Q: The target is copper resistance protein C from Dyella: MSLRHHFGTFLIAAACTVASLSASAHAILIDSTPKLNDTVSAGHVDMVFTYNSKIDQHRSRIVLVKEDKSETVLTIAANNTKPNELDTHADLTPGTYTIRWQALALDGHITRGDVPFTVTP

The starting nanobody is: QVQLQESGGGLVQPGGSLRLSCAASGFTSDYKFWSWVRQAPGEGREWVSTIRPSSSSAGYADSVKGRFTIARDNVKNTLYLLMDSLKSDDTAVYYCARAKEGSILGAYWGQGTQVTVSS

The two are predicted to dock like this:
């Protein structure tokens, strides 16, 4: 069999591959702890942000915005068991807070959003 | 004032096709994310697909890639889900959701439309 080797076949296969890659998912927040507009107790607060698909936990970012508008970048724990989650925590006093999150999907697409919540004594 | 109304669900055999519609009204232009989410009996909600007006791309759950197509008609303000090669695992209530952010947590939701795939 000659080495013309279906150059057109390779192109067709490459085109199919590109089409498959273009059907990728955005990183969409589907659940959180704290819940949107939730009230939680002061002290140690564990936080989990759950997405529709796998995300790059290392290159995603969680920022805690306090009532006075000051910001703290929270440390994201590695979670190889749940690659669609960002896990973090903070010690919080009573007040109003907003988590400003940024998730990097494995396809390189970036999505952002806010989760406001309240801390009571 | 905002409204979402799903339609087009029904009973279909495995391998069949359905077209879901979601008519929207009352939303401002900052509601950029438009999604389909489904829920099977006794299960949590499963994200299916999302499309943005300002993006030429759509996202799909792995379970539906190559079988489902999300589309929108900006003139009719209507979202579609074209479902092909349906399987019993696709049996669920399908919800339309629209949100300002890359999140369905603060989204407006429709009432849902039932899709049943059974032989």
């Amino acid at each position: 069999m000659s080495l013309r080797h279906h150059f057109g076949t390779f192109l067709i296969a490459a085109a199919c591959t590109v089409a498959s890659l273009s059907a990728s998912a955005h990183a969409i927040l589907i659940d959180s702890t704290p819940k949107l507009n939730d009230t939680v107790s002061a002290g140690h607060v564990d936080m989990v942000f759950t997405y529709n698909s796998k995300i790059d936990q290392h290159r995603s970012r969680i920022v805690l915005v306090k009532e006075d508008k000051s910001e703290t970048v929270l440390t994201i724990a590695a979670n190889n068991t749940k690659p669609n989650e960002l896990d973090t925590h903070a010690d919080l006093t009573p007040g109003t807070y907003t988590i400003r999150w940024q998730a990097l999907a494995l396809d390189g697409h970036i999505t952002r959003g806010d989760v406001p919540f309240t801390v009571t004594p | 004032q905002v409204q979402l109304q799903e339609s087009g669900g029904g009973l279909v055999q495995p391998g069949g096709s359905l077209r879901l519609s979601c008519a929207a009204s009352g939303f401002t232009s900052d509601y950029k994310f438009w999604s389909w989410v489904r829920q099977a009996p006794g299960e949590g909600r499963e994200w299916v697909s999302t499309i943005r007006p300002s993006s030429s791309s759509a996202g799909y759950a792995d379970s539906v890639k190559g079988r489902f197509t999300i589309a929108r008609d900006n003139v009719k303000n209507t979202l579609y889900l074209l479902m092909d090669s349906l399987k019993s695992d696709d049996t669920a209530v399908y919800y339309c959701a629209r949100a300002k952010e890359g999140s369905i947590l603060g989204a407006y939701w429709g009432q849902g439309t039932q899709v049943t795939v059974s032989s």

Where do they meet?

A: Every structure and effect here is a computed prediction, with no binding measured. Numbering is sequential along each chain, not by an antibody scheme.

The site consists of strands and loops. In the binder's CDR3, Gly102 and Ile104 form backbone hydrogen bonds with target Leu29, while Ser103, Ile104 and Leu105 cover the target's Leu29 to Asp31 stretch. Binder Phe33 and Thr50 rest on target Ile28, and framework Trp47 on target Ile30 and Asn52. Each mutant is compared with the baseline, the best design so far.

Q: Is S55G in CDR2, together with G102D, harmful or helpful?

A: Harmful, the prediction suggests. Ser55 has no stable contact, whereas Gly102 bonds to the backbones of target Leu29 and Arg112. The mutant cannot be placed reliably, and neither mutation can be blamed alone.

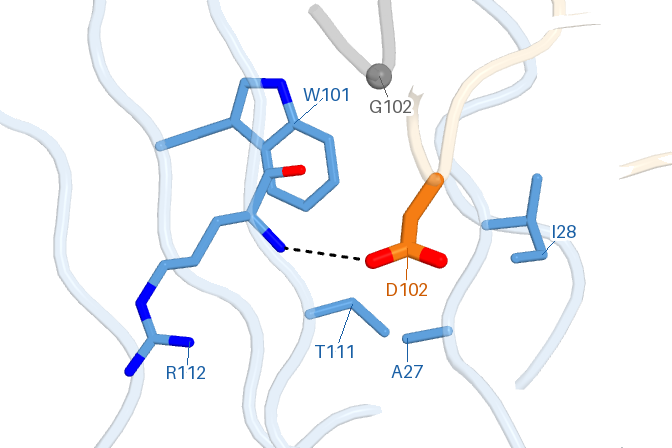
G102D near target Ile28, Thr111 and Arg112, with the old side chain gray, the new one orange and target residues blue. The close-ups each come from a single predicted structure, whose polar contacts are dashed; the discussion ignores those that don't recur across predictions.

Q: Is G102V an improvement or a regression?

A: A large predicted regression. No dependable binding arrangement emerges. Valine's branch may fit poorly where glycine brings the two backbones together.

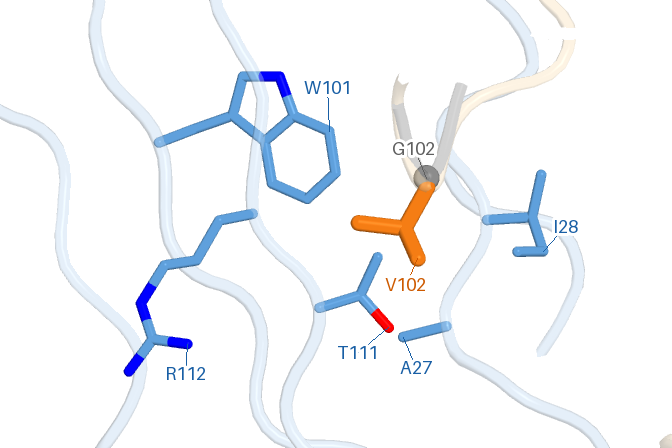
G102V laid onto the baseline's pose, near target Ile28, Trp101 and Thr111.

Q: Does the G102E mutant bind less or more avidly?

A: Less avidly, as modelled. Its placement is uncertain, so the fate of glycine's hydrogen bonds is unknown. A charge may be costly in this close approach.

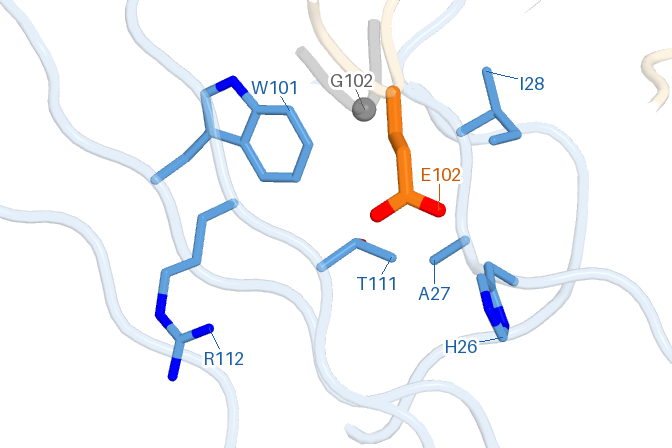
G102E beside target His26, Thr111 and Arg112.

Q: How does G102A look for binding?

A: Promising: predicted binding improves. The binder shifts, losing the bond to target Arg112 but keeping the one to Leu29, and alanine settles against target Thr111. Its methyl group plausibly adds packing with little bulk. G102A enters the baseline.

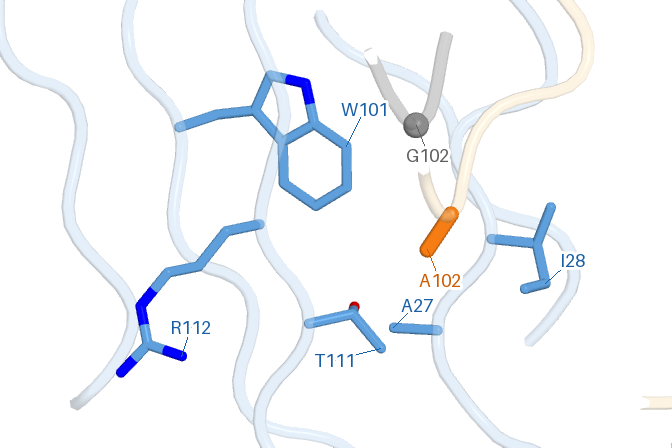
G102A beside target Ile28, Thr111 and Arg112.

Q: Does S103R, next along CDR3, sacrifice binding strength?

A: Yes, a great deal of predicted strength. Ser103 only grazes target Ile28, Leu29 and Trp101, and the arginine mutant has no trustworthy placement. A long, charged side chain probably suits those nonpolar neighbours badly.

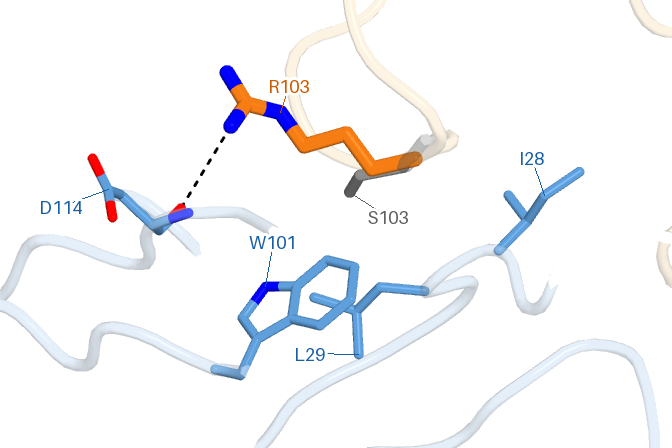
S103R among target Ile28, Leu29, Trp101 and Asp114.

Q: What's the verdict on S103M?

A: Unfavourable, with weaker computed binding. Methionine presses against target Leu29 and Trp101, which serine merely brushes, yet the extra contact does not pay. Taken with arginine, this suggests a preference for something small.

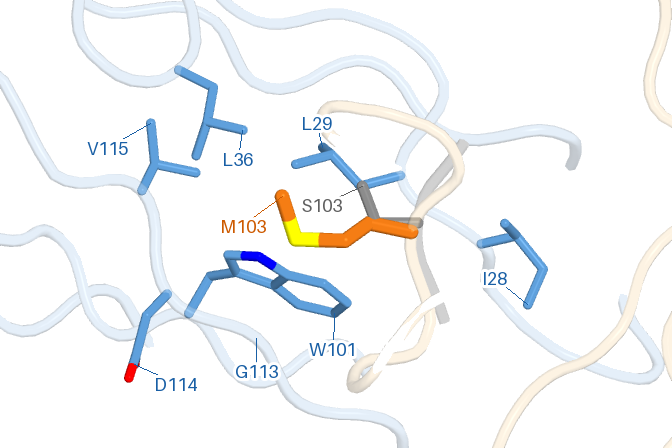
S103M near target Leu29, Leu36 and Trp101.

Q: Is A102W harmful or helpful?

A: Harmful, by prediction. Tryptophan keeps alanine's bond to target Leu29 and contact with Thr111, and also reaches His26. Those contacts don't explain the loss, though accommodating the ring may carry a cost.

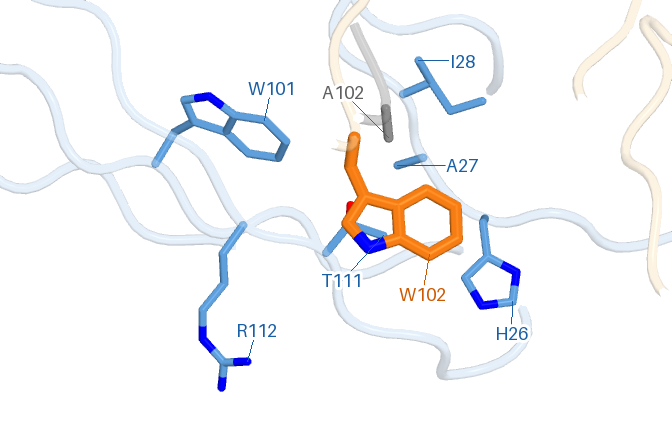
A102W beside target His26, Trp101 and Thr111.

Q: Is S56D, in CDR2, an improvement or a regression?

A: Neither; it is predicted to perform about on par. Neither serine nor aspartate holds a lasting contact with the target, which may be why the charge is tolerated. Ser56 stays.

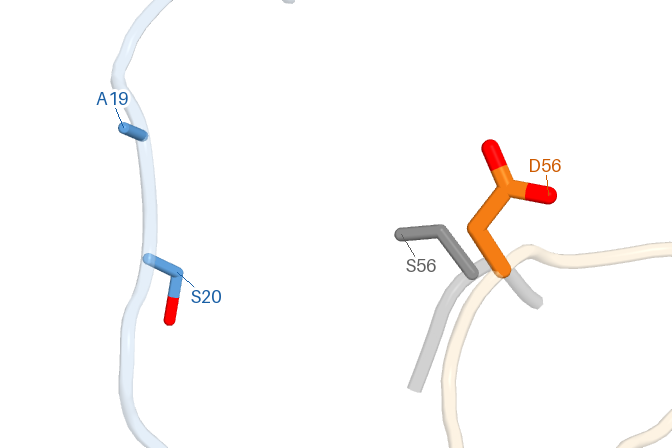
S56D with target Ala19 and Ser20.

Q: Does A99M, in CDR3, make binding less or more avid?

A: More avid, in the prediction. Ala99 has no persistent contact, while methionine just reaches target Ile28. Meanwhile binder Leu105 loses its packing against target Ile30. The new nonpolar touch may help, but it is a thin explanation. A99M is carried forward.

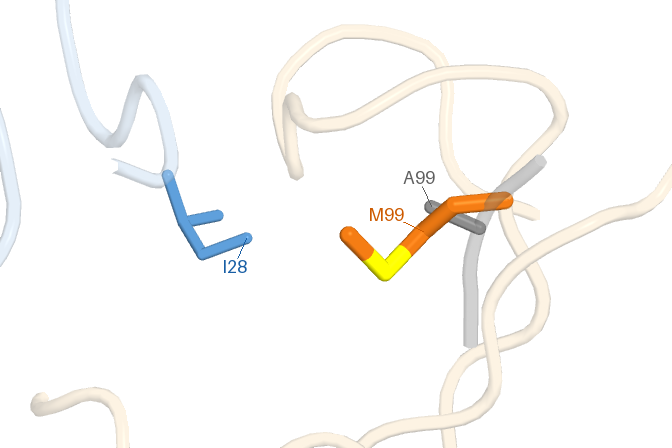
A99M with target Ile28.

Q: How does L105F, further along CDR3, look?

A: Very poor; modelled binding deteriorates sharply. Leucine lies across target Leu29, Asp31 and Leu36, and with phenylalanine the binder's position becomes uncertain. The larger, rigid ring may not match that surface, despite being hydrophobic too.

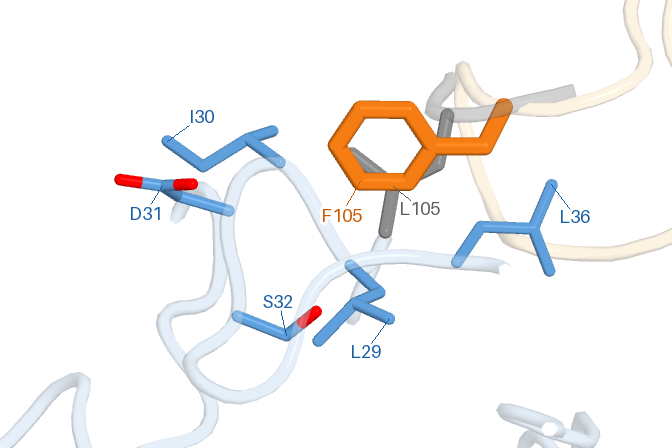
L105F beside target Leu29, Asp31 and Leu36.

Q: Does A58Q, in CDR2, sacrifice binding strength?

A: No, predicted strength is roughly preserved. A glancing contact with target Ser24 gives way to an equally faint one with Ser22. The baseline keeps Ala58.

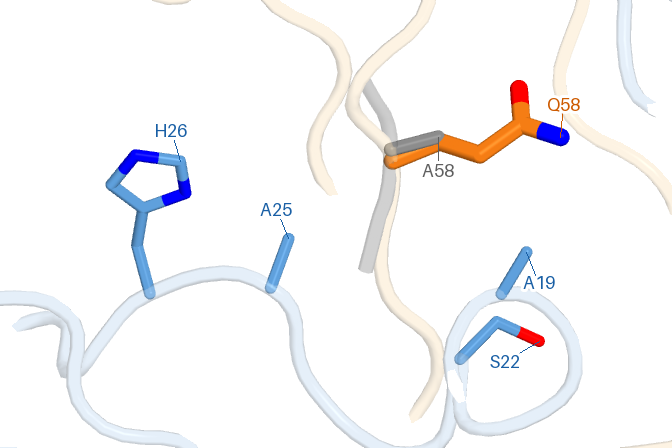
A58Q near target Ser22, Ala25 and His26.

Q: What's the verdict on A102L?

A: Unfavourable, with much weaker binding expected. Leucine retains the bond to target Leu29 and the Thr111 contact and adds His26, while binder Trp47 gains target Ile28. As with tryptophan, the added contacts don't account for the decline.

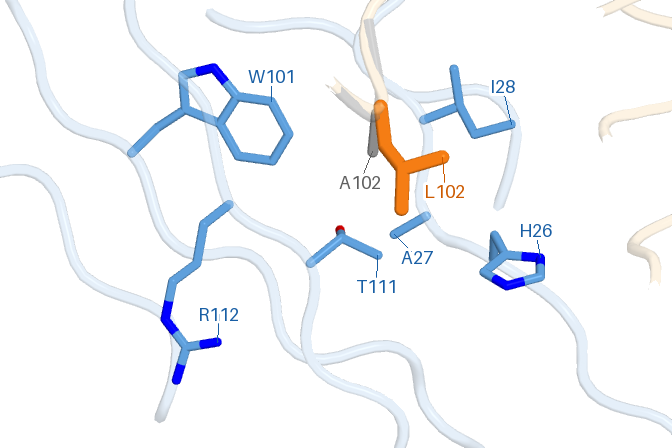
A102L beside target His26, Ile28 and Thr111.

Q: Is going back to glycine, A102G, harmful or helpful?

A: Very harmful, as computed. The backbone bond to target Leu29 survives, but the packing against Thr111 disappears. That supports the idea that alanine's methyl group matters.

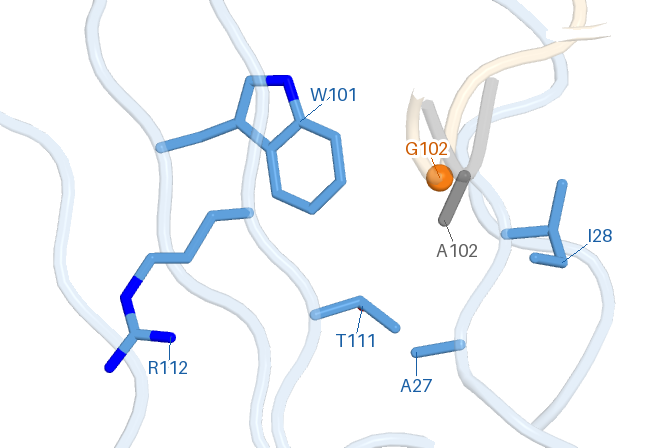
A102G near target Ala27, Trp101 and Thr111.

Q: Is A58T in CDR2, with I104L in CDR3, an improvement or a regression?

A: A predicted improvement. Thr58 skims target His26, where alanine skims Ser24. Leu104 preserves isoleucine's bond to target Leu29 and contact with Ile30. Binder Arg52 loses both its hydrogen bond and its packing with target His26. The contacts offer no clear reason for the gain, and neither mutation can take sole credit. Both join the baseline.

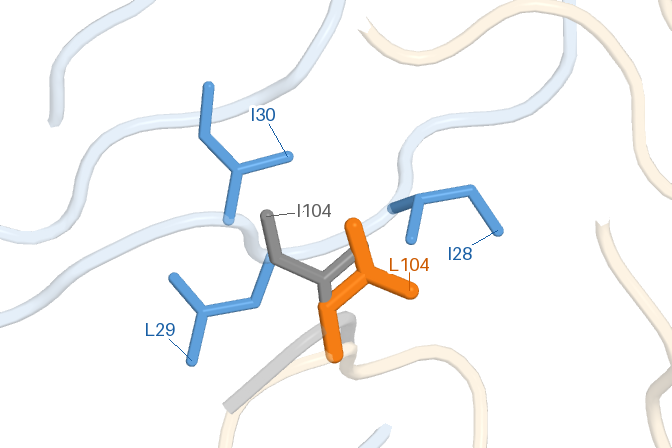
I104L beside target Ile28, Leu29 and Ile30.

Q: On this baseline, does the A102G mutant bind less or more avidly?

A: Far less avidly, by prediction. The binder repositions, and glycine bonds to the backbones of target Leu29 and Arg112, while binder Phe33 and Met99 gain packing against target Ile28. Apparently none of that makes up for losing alanine's contact with target Thr111.

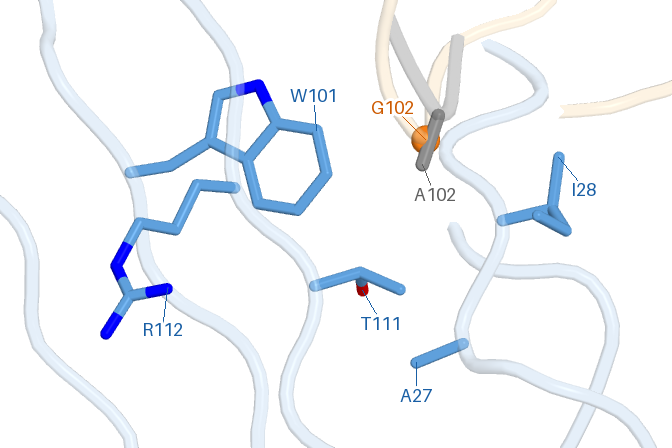
A102G with target Ile28, Thr111 and Arg112.

Q: How does A102Y with S103V look?

A: Very poor; computed binding falls steeply. In the baseline, Ala102 sits against target Thr111 and Ser103 against Leu29, but the mutant cannot be positioned with confidence. Added bulk is a plausible cause, though the two effects cannot be separated. The baseline stands.

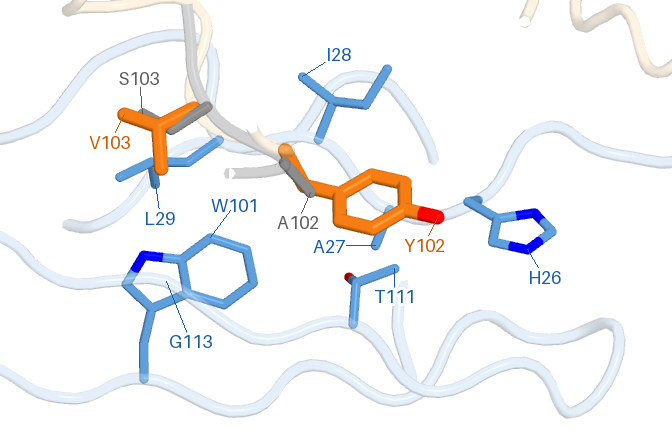
A102Y and S103V among target His26, Leu29, Trp101 and Thr111.

Q: Which design comes out best overall?

A: The one carrying A58T, A99M, G102A and I104L. It is predicted to bind far better than the start, with moderate confidence in its interface. Its sequence is: QVQLQESGGGLVQPGGSLRLSCAASGFTSDYKFWSWVRQAPGEGREWVSTIRPSSSSTGYADSVKGRFTIARDNVKNTLYLLMDSLKSDDTAVYYCARMKEASLLGAYWGQGTQVTVSS

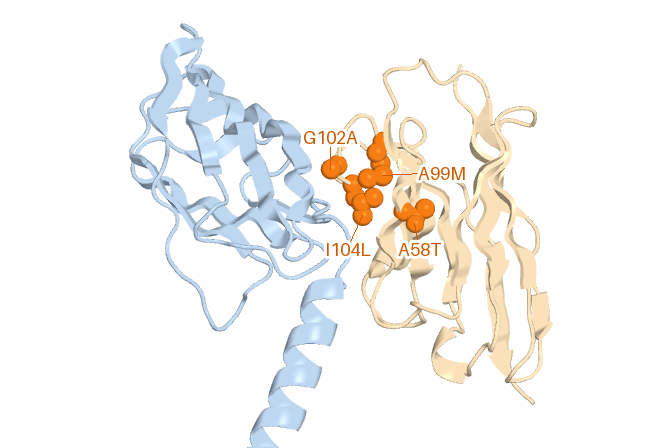
The whole final complex, with the target pale blue, the binder pale orange and side chains that differ from the start as orange spheres.

Q: So what does this target want from a binder?

A: The predictions favour a CDR3 whose backbone bonds to target Leu29 through positions 102 and 104, with closely fitted side chains. Alanine does best at 102, against target Thr111: glycine lacks that contact, and every larger residue tried fares worse. At 103, small serine beats methionine and arginine. Leu104 covers target Ile30, although its benefit appears only alongside Thr58, the two never being tried apart. Leucine at 105 suits target Leu29, Asp31 and Leu36, and methionine is preferred to alanine at 99, near target Ile28.

Around that core, binder Trp47 lies against target Ala25 and Asn52, and binder Ser57 hydrogen-bonds to target His26. Binder Glu101 contacts target Gly113 and bonds to the backbone of Asp114, despite their like charges. No mutant probes these three binder positions, while the single mutations at 56 and 58 change little.

The predictions argue against charge or bulk at 102 and 103, and against phenylalanine at 105. They also favour judging a side chain by its fit, since several mutants gain contacts and still lose predicted binding.